Fitting a nanobody to a Halococcus helix-turn-helix domain

A charged protein surface is comfortable in water, and a binder has to compensate for the hydration it strips away. That is the problem at this site on the Hth domain-containing protein from Halococcus thailandensis. Its helices present basic and acidic side chains around a tyrosine, while the adjoining strands and loop expose backbone groups that can form hydrogen bonds.

The target sequence, which may be one domain of the protein: MIPVTEERDDEGQYSSSWSEADFLEALREFDGVAGTRDVAERVGCSRKTAYRWLTDLAEKNEIDQRTAGRELIWLLAEDG

The starting nanobody: EVQLVESGGGLVQAGGSLRLSCVASGITLDKNMLAWYRQPPGNERDWVATILNEETDYADSVKGRFTVSRDNAKNTLYLQMNSLEPEDTATYYCWDDLNEIWGQGTLVTVSS

Co-folded model of the target and the binder:
């Protein structure tokens, strides 16, 4: 288990040692489908930090973002 | 701080249309999942519509009649409501999922 950064996440304003790999690995641990809060808890960052990292990954087409009614979910992209 | 302000509510006859606006200040709405909810008199707040980038979703009761959209340049979320029915009478609220905040609401009354 890799410890969370020494900085506690508040609104994602901290310089972090997190990487894209941390968020991708969190998604893999949820079998490729997770909500923002679950990812944040697994990575050890705030929900806002996870939201921003996951959004950036989705913009790069490395993951997908979807709405399911009122819920925001993140999915590992499937290579086709 | 961060604030959402709804407007555009009012009294309208059944079959009519209204467009609601929700203007954000203190943040940009650009990448946030945003939603509209409504609270009919004496009832709980119900989900109406969600928008995330170009993806939208709607409650069954409003599909085909309501359209959610946004204008990032104006930092504004919209709800176009067509073919209004008396059952649409409610206070309408916008929601910003990232910041977990509500607006104060705007009342829509649909008369027969």
């Amino acid at each position: 288990m890799i410890p969370v950064t020494e900085e506690r996440d508040d609104e994602g304003q901290y310089s972090s040692s997190w990487s894209e790999a941390d968020f991708l690995e969190a998604l893999r641990e949820f079998d490729g489908v997770a909500g923002t809060r679950d990812v944040a808890e697994r990575v050890g960052c705030s929900r806002k930090t996870a939201y921003r990292w996951l959004t950036d990954l989705a913009e790069k087409n490395e993951i997908d973002q979807r709405t399911a009614g009122r819920e925001l979910i993140w999915l590992l992209a499937e290579d086709g | 701080e961060v604030q959402l302000v709804e407007s555009g509510g009012g009294l309208v006859q059944a079959g009519g249309s209204l467009r609601l606006s929700c203007v954000a200040s203190g943040i940009t709405l650009d990448k946030n999942m945003l939603a509209w909810y409504r609270q009919p008199p004496g009832n709980e707040r119900d989900w109406v519509a969600t928008i995330l980038n170009e993806e939208t979703d709607y409650a069954d009761s409003v599909k085909g009649r309501f359209t959610v959209s946004r204008d990032n340049a104006k930092n504004t979320l919209y709800l176009q409501m067509n073919s209004l029915e008396p059952e649409d009478t409610a206070t309408y609220y916008c929601w910003d999922d990232l910041n977990e905040i509500w607006g104060q609401g705007t009342l829509v009354t649909v008369s027969s």

None of these binders has been made or tested, so every structure and binding effect here is a prediction. Residues are numbered sequentially along each chain, without an antibody numbering scheme.

In the starting model, the binder's CDR1 loop meets target Y51 and E59, CDR2 runs along target Q65 through G69, and CDR3 faces target R37, R47, K48 and Y51. Each trial makes one or more swaps in the incumbent, the best design so far, and is judged against it. Swaps always refer to binder residues.

1. T50A, in CDR2, leaves predicted affinity about the same. The threonine rests against target T67 and hydrogen bonds to the backbone of target G69, whereas alanine only grazes them. That hydrogen bond appears dispensable, perhaps because water is an equally good partner. The incumbent keeps its threonine.

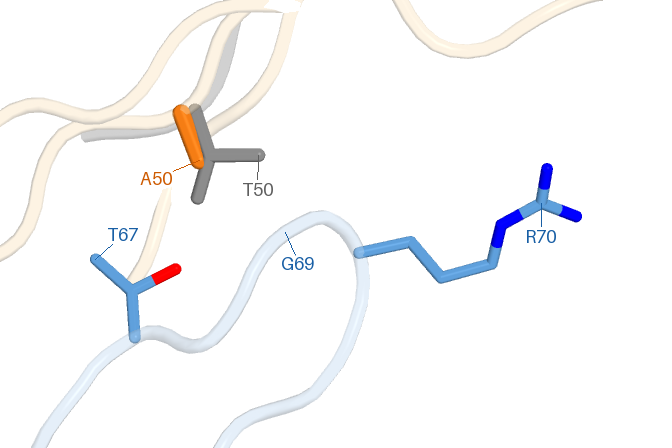
T50A beside target T67, G69 and R70, with the old side chain in gray, the new one in orange and target residues in blue. Each close-up shows one of several predicted models, with close polar atoms joined by dashes; a bond that most other predictions lack is treated as absent in the text.

2. L52M, in CDR2, is predicted to weaken binding. Leucine lies against target Q65 and T67, while methionine keeps Q65 and trades T67 for L72. Both side chains are nonpolar, so shape or methionine's greater flexibility is the likelier cause.

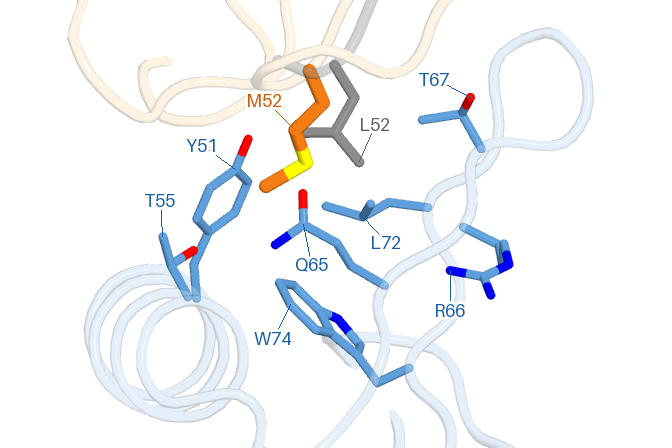
L52M among target Y51, Q65, T67 and L72.

3. With L52Q, predicted affinity decreases. Glutamine hydrogen bonds to target Q65 and reaches target L72, but both it and binder M33 lose contact with target T67. The new bond may not repay the cost of taking an amide out of water.

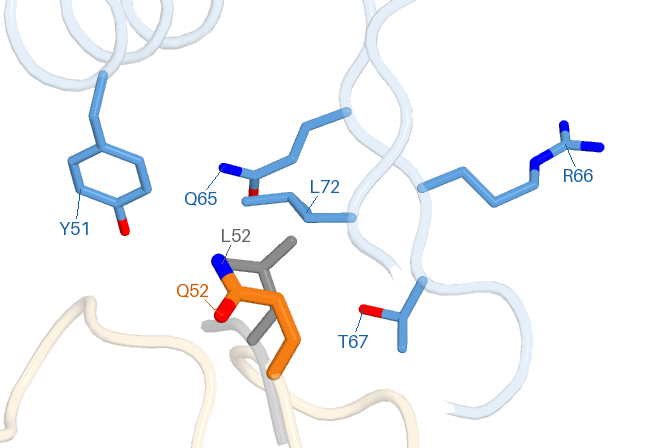
L52Q with target Q65, R66, T67 and L72.

4. Pairing L52R with L98I in CDR3 makes little difference to predicted binding. Arginine hydrogen bonds to target Y51, T55 and Q65. Isoleucine still touches target Y51, but loses leucine's contact with target K48 and its backbone hydrogen bond to target R47. The salt bridge from binder E100 to target R37 also disappears. Gains and losses may cancel, and neither swap is kept.

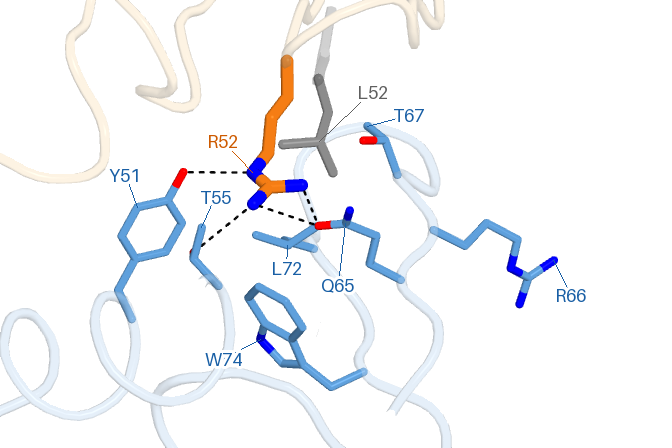
L52R near target Y51, T55, Q65 and L72.

5. Predicted binding is weaker with L52A and D57L, both in CDR2. The variant cannot be placed reliably on the target, so its contacts are unknown. In the incumbent, binder L52 covers target Q65 and T67, and binder D57 hydrogen bonds to the backbone of target G69. Shrinking the first side chain or making the second nonpolar could each be costly.

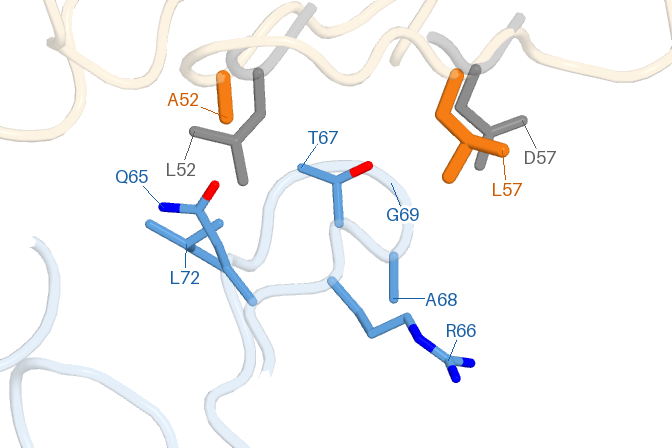
L52A and D57L along target Q65 through G69.

6. N32L in CDR1, together with E100L in CDR3, is computed to be unfavorable. Binder L32 sits more fully against target Y51 than asparagine does. Binder L100 still touches target R47, but cannot form glutamate's salt bridge with target R37. Losing a negative charge beside these arginines plausibly outweighs the added packing, though neither swap is tried alone.

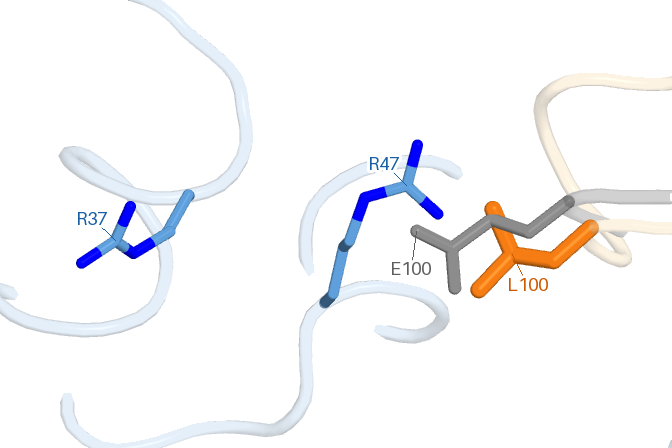
E100L facing target R37 and R47.

7. Combining L52M and D57L makes predicted affinity far lower. The model settles on no trustworthy arrangement, leaving no new contacts to interpret. Because L52M alone costs less in trial 2, D57L probably adds to the damage, perhaps by removing aspartate's hydrogen bond to the target G69 backbone.

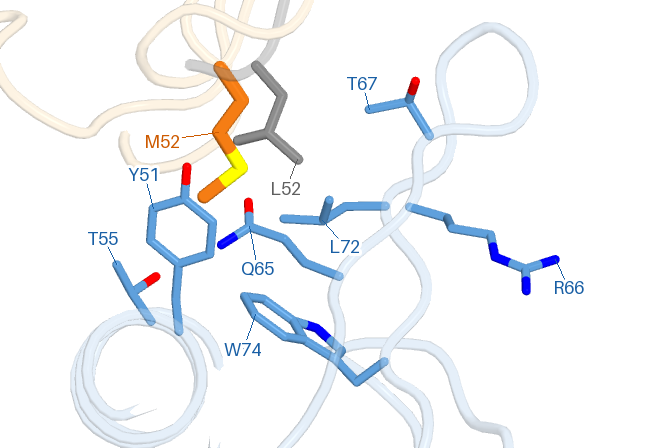
L52M shown with target Q65, T67, L72 and W74.

8. T50Y decreases predicted affinity. Tyrosine hydrogen bonds to target T67 in place of threonine's bond to target G69, and the binder's framework residue W47 loses its contact with G69 too. Since alanine is tolerated here, the missing bond is an unlikely explanation. The bulky ring more probably disturbs the fit against the target loop.

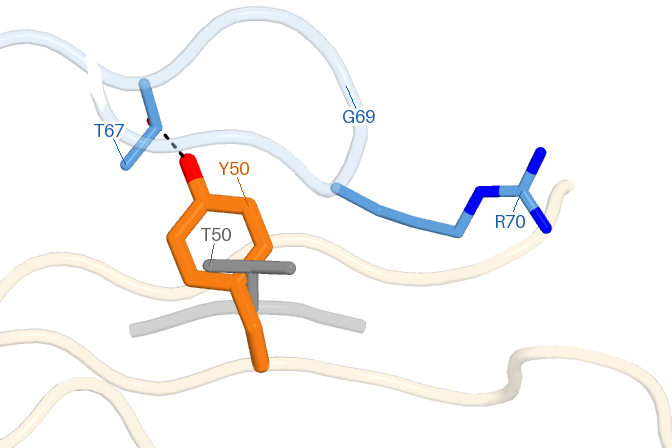
T50Y next to target T67, G69 and R70.

9. L52Y plus the CDR3 swap N99Q is predicted to weaken binding. Tyrosine keeps leucine's contacts and adds target L72, but binder M33 parts from target T67 and binder N53 loses its hydrogen bond to target Q65. Binder Q99 only brushes target K48, to which asparagine hydrogen bonds. Either swap could be responsible.

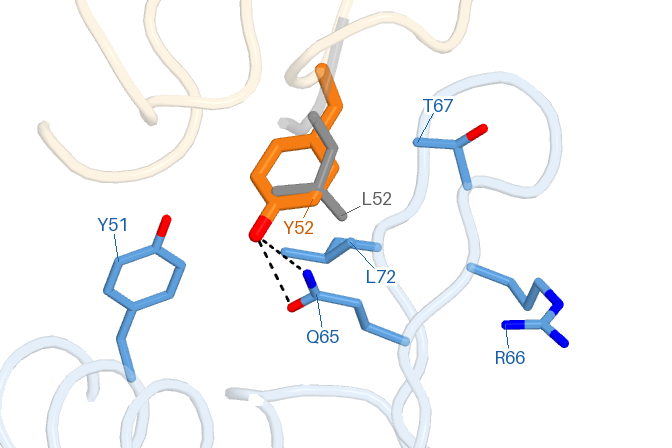
L52Y amid target Y51, Q65, T67 and L72.

10. Predicted affinity is lower with L98T. Threonine stays against target Y51 and hydrogen bonds to it, but gives up the contact with target K48 and the backbone bond to target R47. A small polar side chain seems a poor substitute for leucine on a surface formed by a tyrosine ring and a lysine's carbon chain.

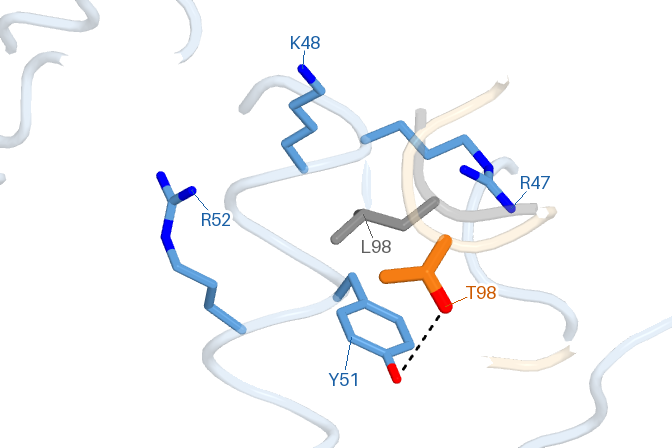
L98T beside target R47, K48, Y51 and R52.

11. T50N with L98P leaves predicted binding essentially unchanged. Asparagine preserves the hydrogen bond to the target G69 backbone, while proline retains only target Y51 among leucine's partners. The contacts do not explain why this loss is tolerated when a similar one in trial 10 is not. The starting design remains the incumbent.

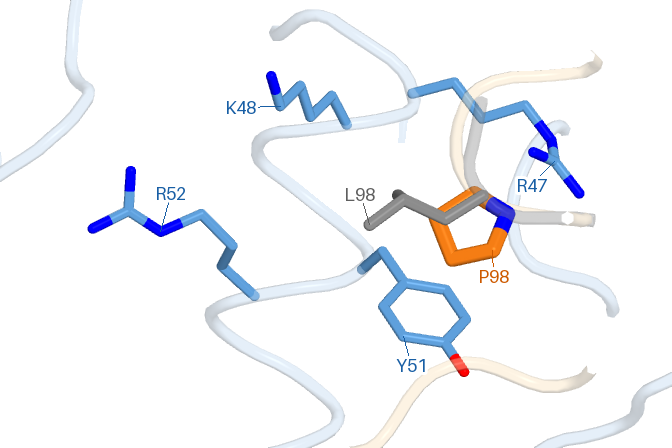
L98P with target R47, K48, Y51 and R52.

12. K31R, in CDR1, increases predicted affinity. Lysine forms a salt bridge with target E59; arginine keeps it, adds another with target D56 and lies against target T55. The charge is the same, so the gain probably comes from arginine's reach and broad guanidinium group, which can span acids on neighboring turns of a helix. This variant becomes the incumbent.

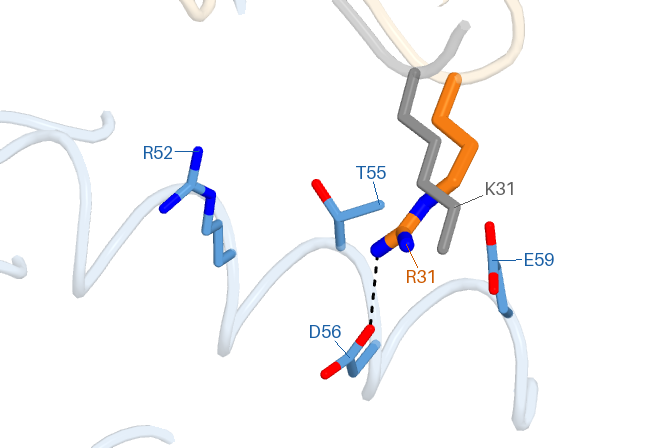
K31R opposite target T55, D56 and E59.

13. With N53R in CDR2 and L98F in CDR3, predicted binding is stronger. Arginine maintains asparagine's hydrogen bond to target Q65. Phenylalanine keeps the contacts with target K48 and Y51, extends to target R52, and recovers the backbone bond to target R47 seen in the starting design. A broad ring plausibly covers this patch better, although the credit cannot be divided between the swaps. Both are carried forward.

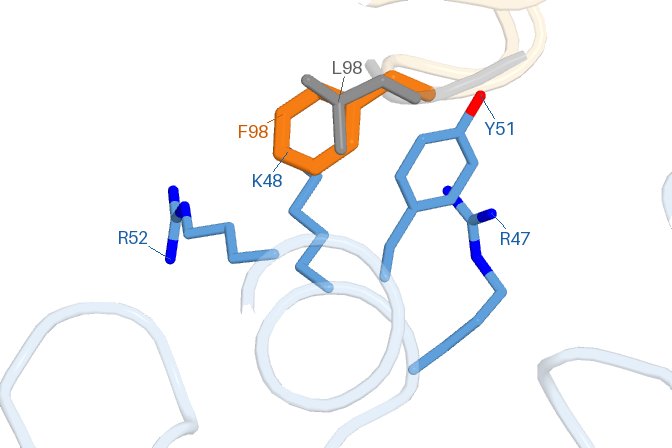
L98F alongside target R47, K48, Y51 and R52.

14. R31K and F98P together are computed to be strongly unfavorable. Lysine still pairs with target E59 and gains a backbone bond to target Y51, but loses target D56 and T55. Proline touches only target Y51, and binder E100 no longer rests against target R47. The binder appears to loosen its hold at both ends of this helical stretch.

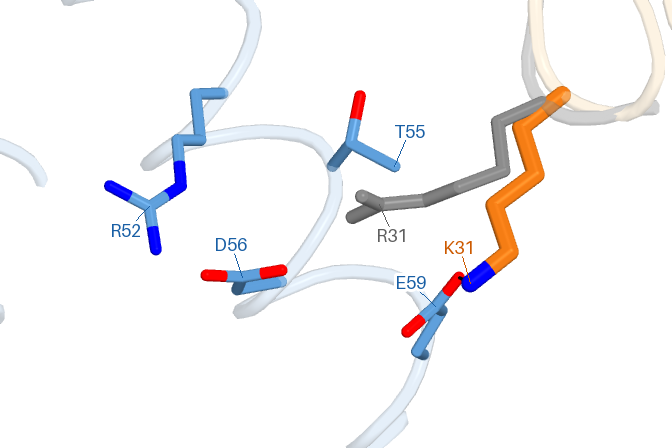
R31K near target T55, D56 and E59.

15. Under R31Q and T50E, predicted affinity decreases sharply. The modelled placement is too uncertain to assign contacts. Chemically, neutral glutamine cannot replace arginine's salt bridges to target D56 and E59, and glutamate puts a longer, charged side chain where threonine meets target T67 and G69. Either or both could matter.

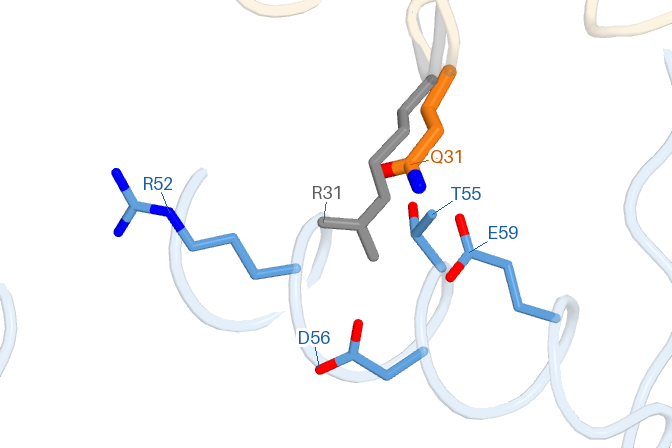
R31Q, laid onto the earlier design's pose, with target T55, D56 and E59.

16. F98P alone is predicted to weaken binding. Proline stays against target Y51 but loses target K48 and R52, along with the backbone bond to target R47. This supports a contribution from the phenylalanine ring. The decline is smaller than in trial 14, suggesting that R31K carries its own cost there.

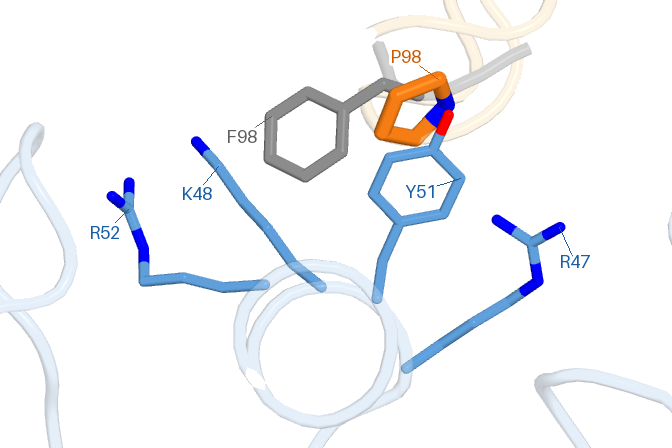
F98P among target R47, K48, Y51 and R52.

17. N99K produces no appreciable change in predicted affinity. In this incumbent, asparagine makes only a glancing contact with target K48, and lysine brings a like charge close to it. Flexible side chains and screening by water may soften the repulsion. The swap is not kept.

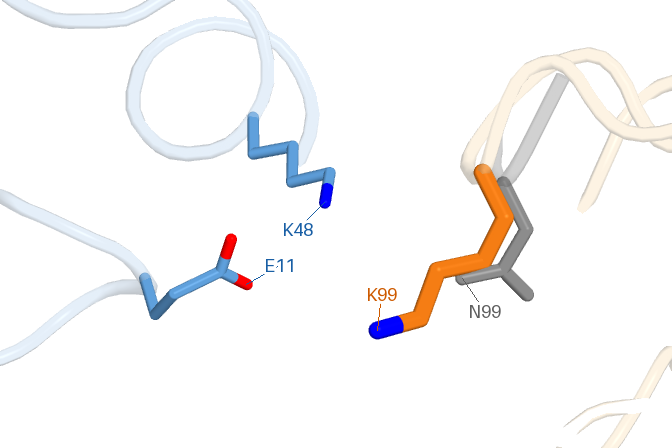
N99K with target E11 and K48.

18. L34Q in CDR1 and E55Q in CDR2 are together predicted to strengthen binding. Binder Q55 gives up glutamate's salt bridge with target R66, but keeps the hydrogen bond to the target T67 backbone and adds one to the target Q65 backbone. An amide can both donate and accept, which may suit an exposed strand edge. Elsewhere, binder N32 and D97 gain contacts with target Y51. Binder position 34 has no lasting target contact before or after, though an indirect effect remains possible. Both swaps enter the incumbent.

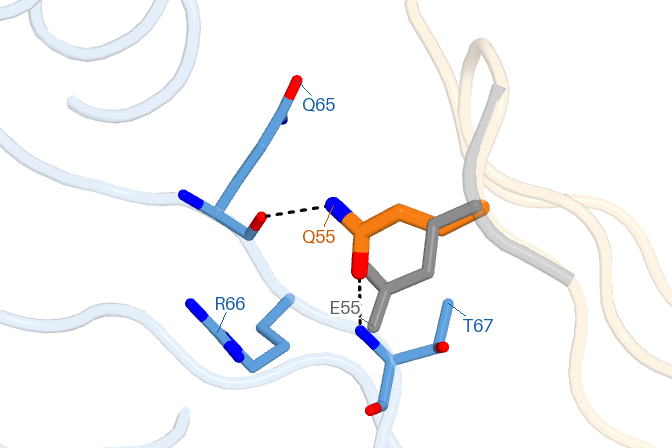
E55Q along target Q65, R66 and T67.

The best design overall carries K31R, L34Q, N53R, E55Q and L98F. Its predicted binding is far stronger than that of the starting nanobody, and its interface is modelled with confidence.

The final sequence: EVQLVESGGGLVQAGGSLRLSCVASGITLDRNMQAWYRQPPGNERDWVATILREQTDYADSVKGRFTVSRDNAKNTLYLQMNSLEPEDTATYYCWDDFNEIWGQGTLVTVSS

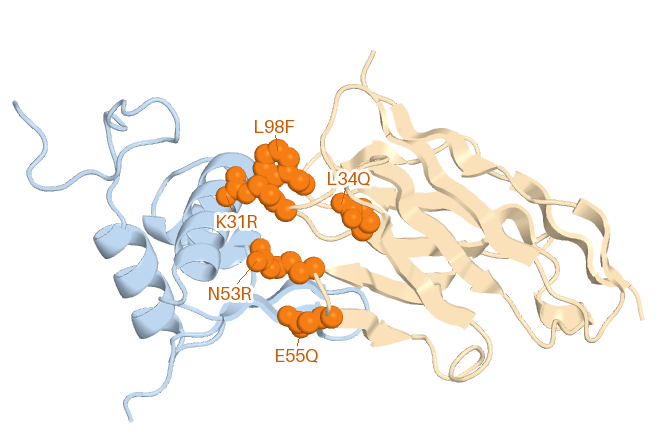
The whole final complex, with the target in pale blue, the binder in pale orange and the side chains that differ from the start as orange spheres.

Against the target's helices, the predictions favor matched charges on either side of a well-covered tyrosine. Arginine at binder position 31 spans target D56 and E59, and is the clearest individual gain. Binder R53 also pairs with target E59 in the final model, while the binder's acidic D97 and E100 engage the basic patch at target R47 and R37. Binder N32, M33, D97 and F98 surround target Y51, with phenylalanine at 98 reaching target K48 and R52 as well.

Along the target's strand and loop, the predictions favor close fit and hydrogen bonds to the backbone. On the binder, that means leucine at 52, aspartate at 57, a small residue at 50 near the framework's W47, and glutamine at 55, which is tried only alongside glutamine at 34.

The predictions disfavor a bulky ring at binder position 50, methionine or glutamine at 52, and threonine or proline in place of the larger nonpolar residues at 98. Paired swaps also argue against removing the charge at binder positions 31, 57 or 100. An added hydrogen bond is not enough by itself, and should be weighed against the packing it displaces.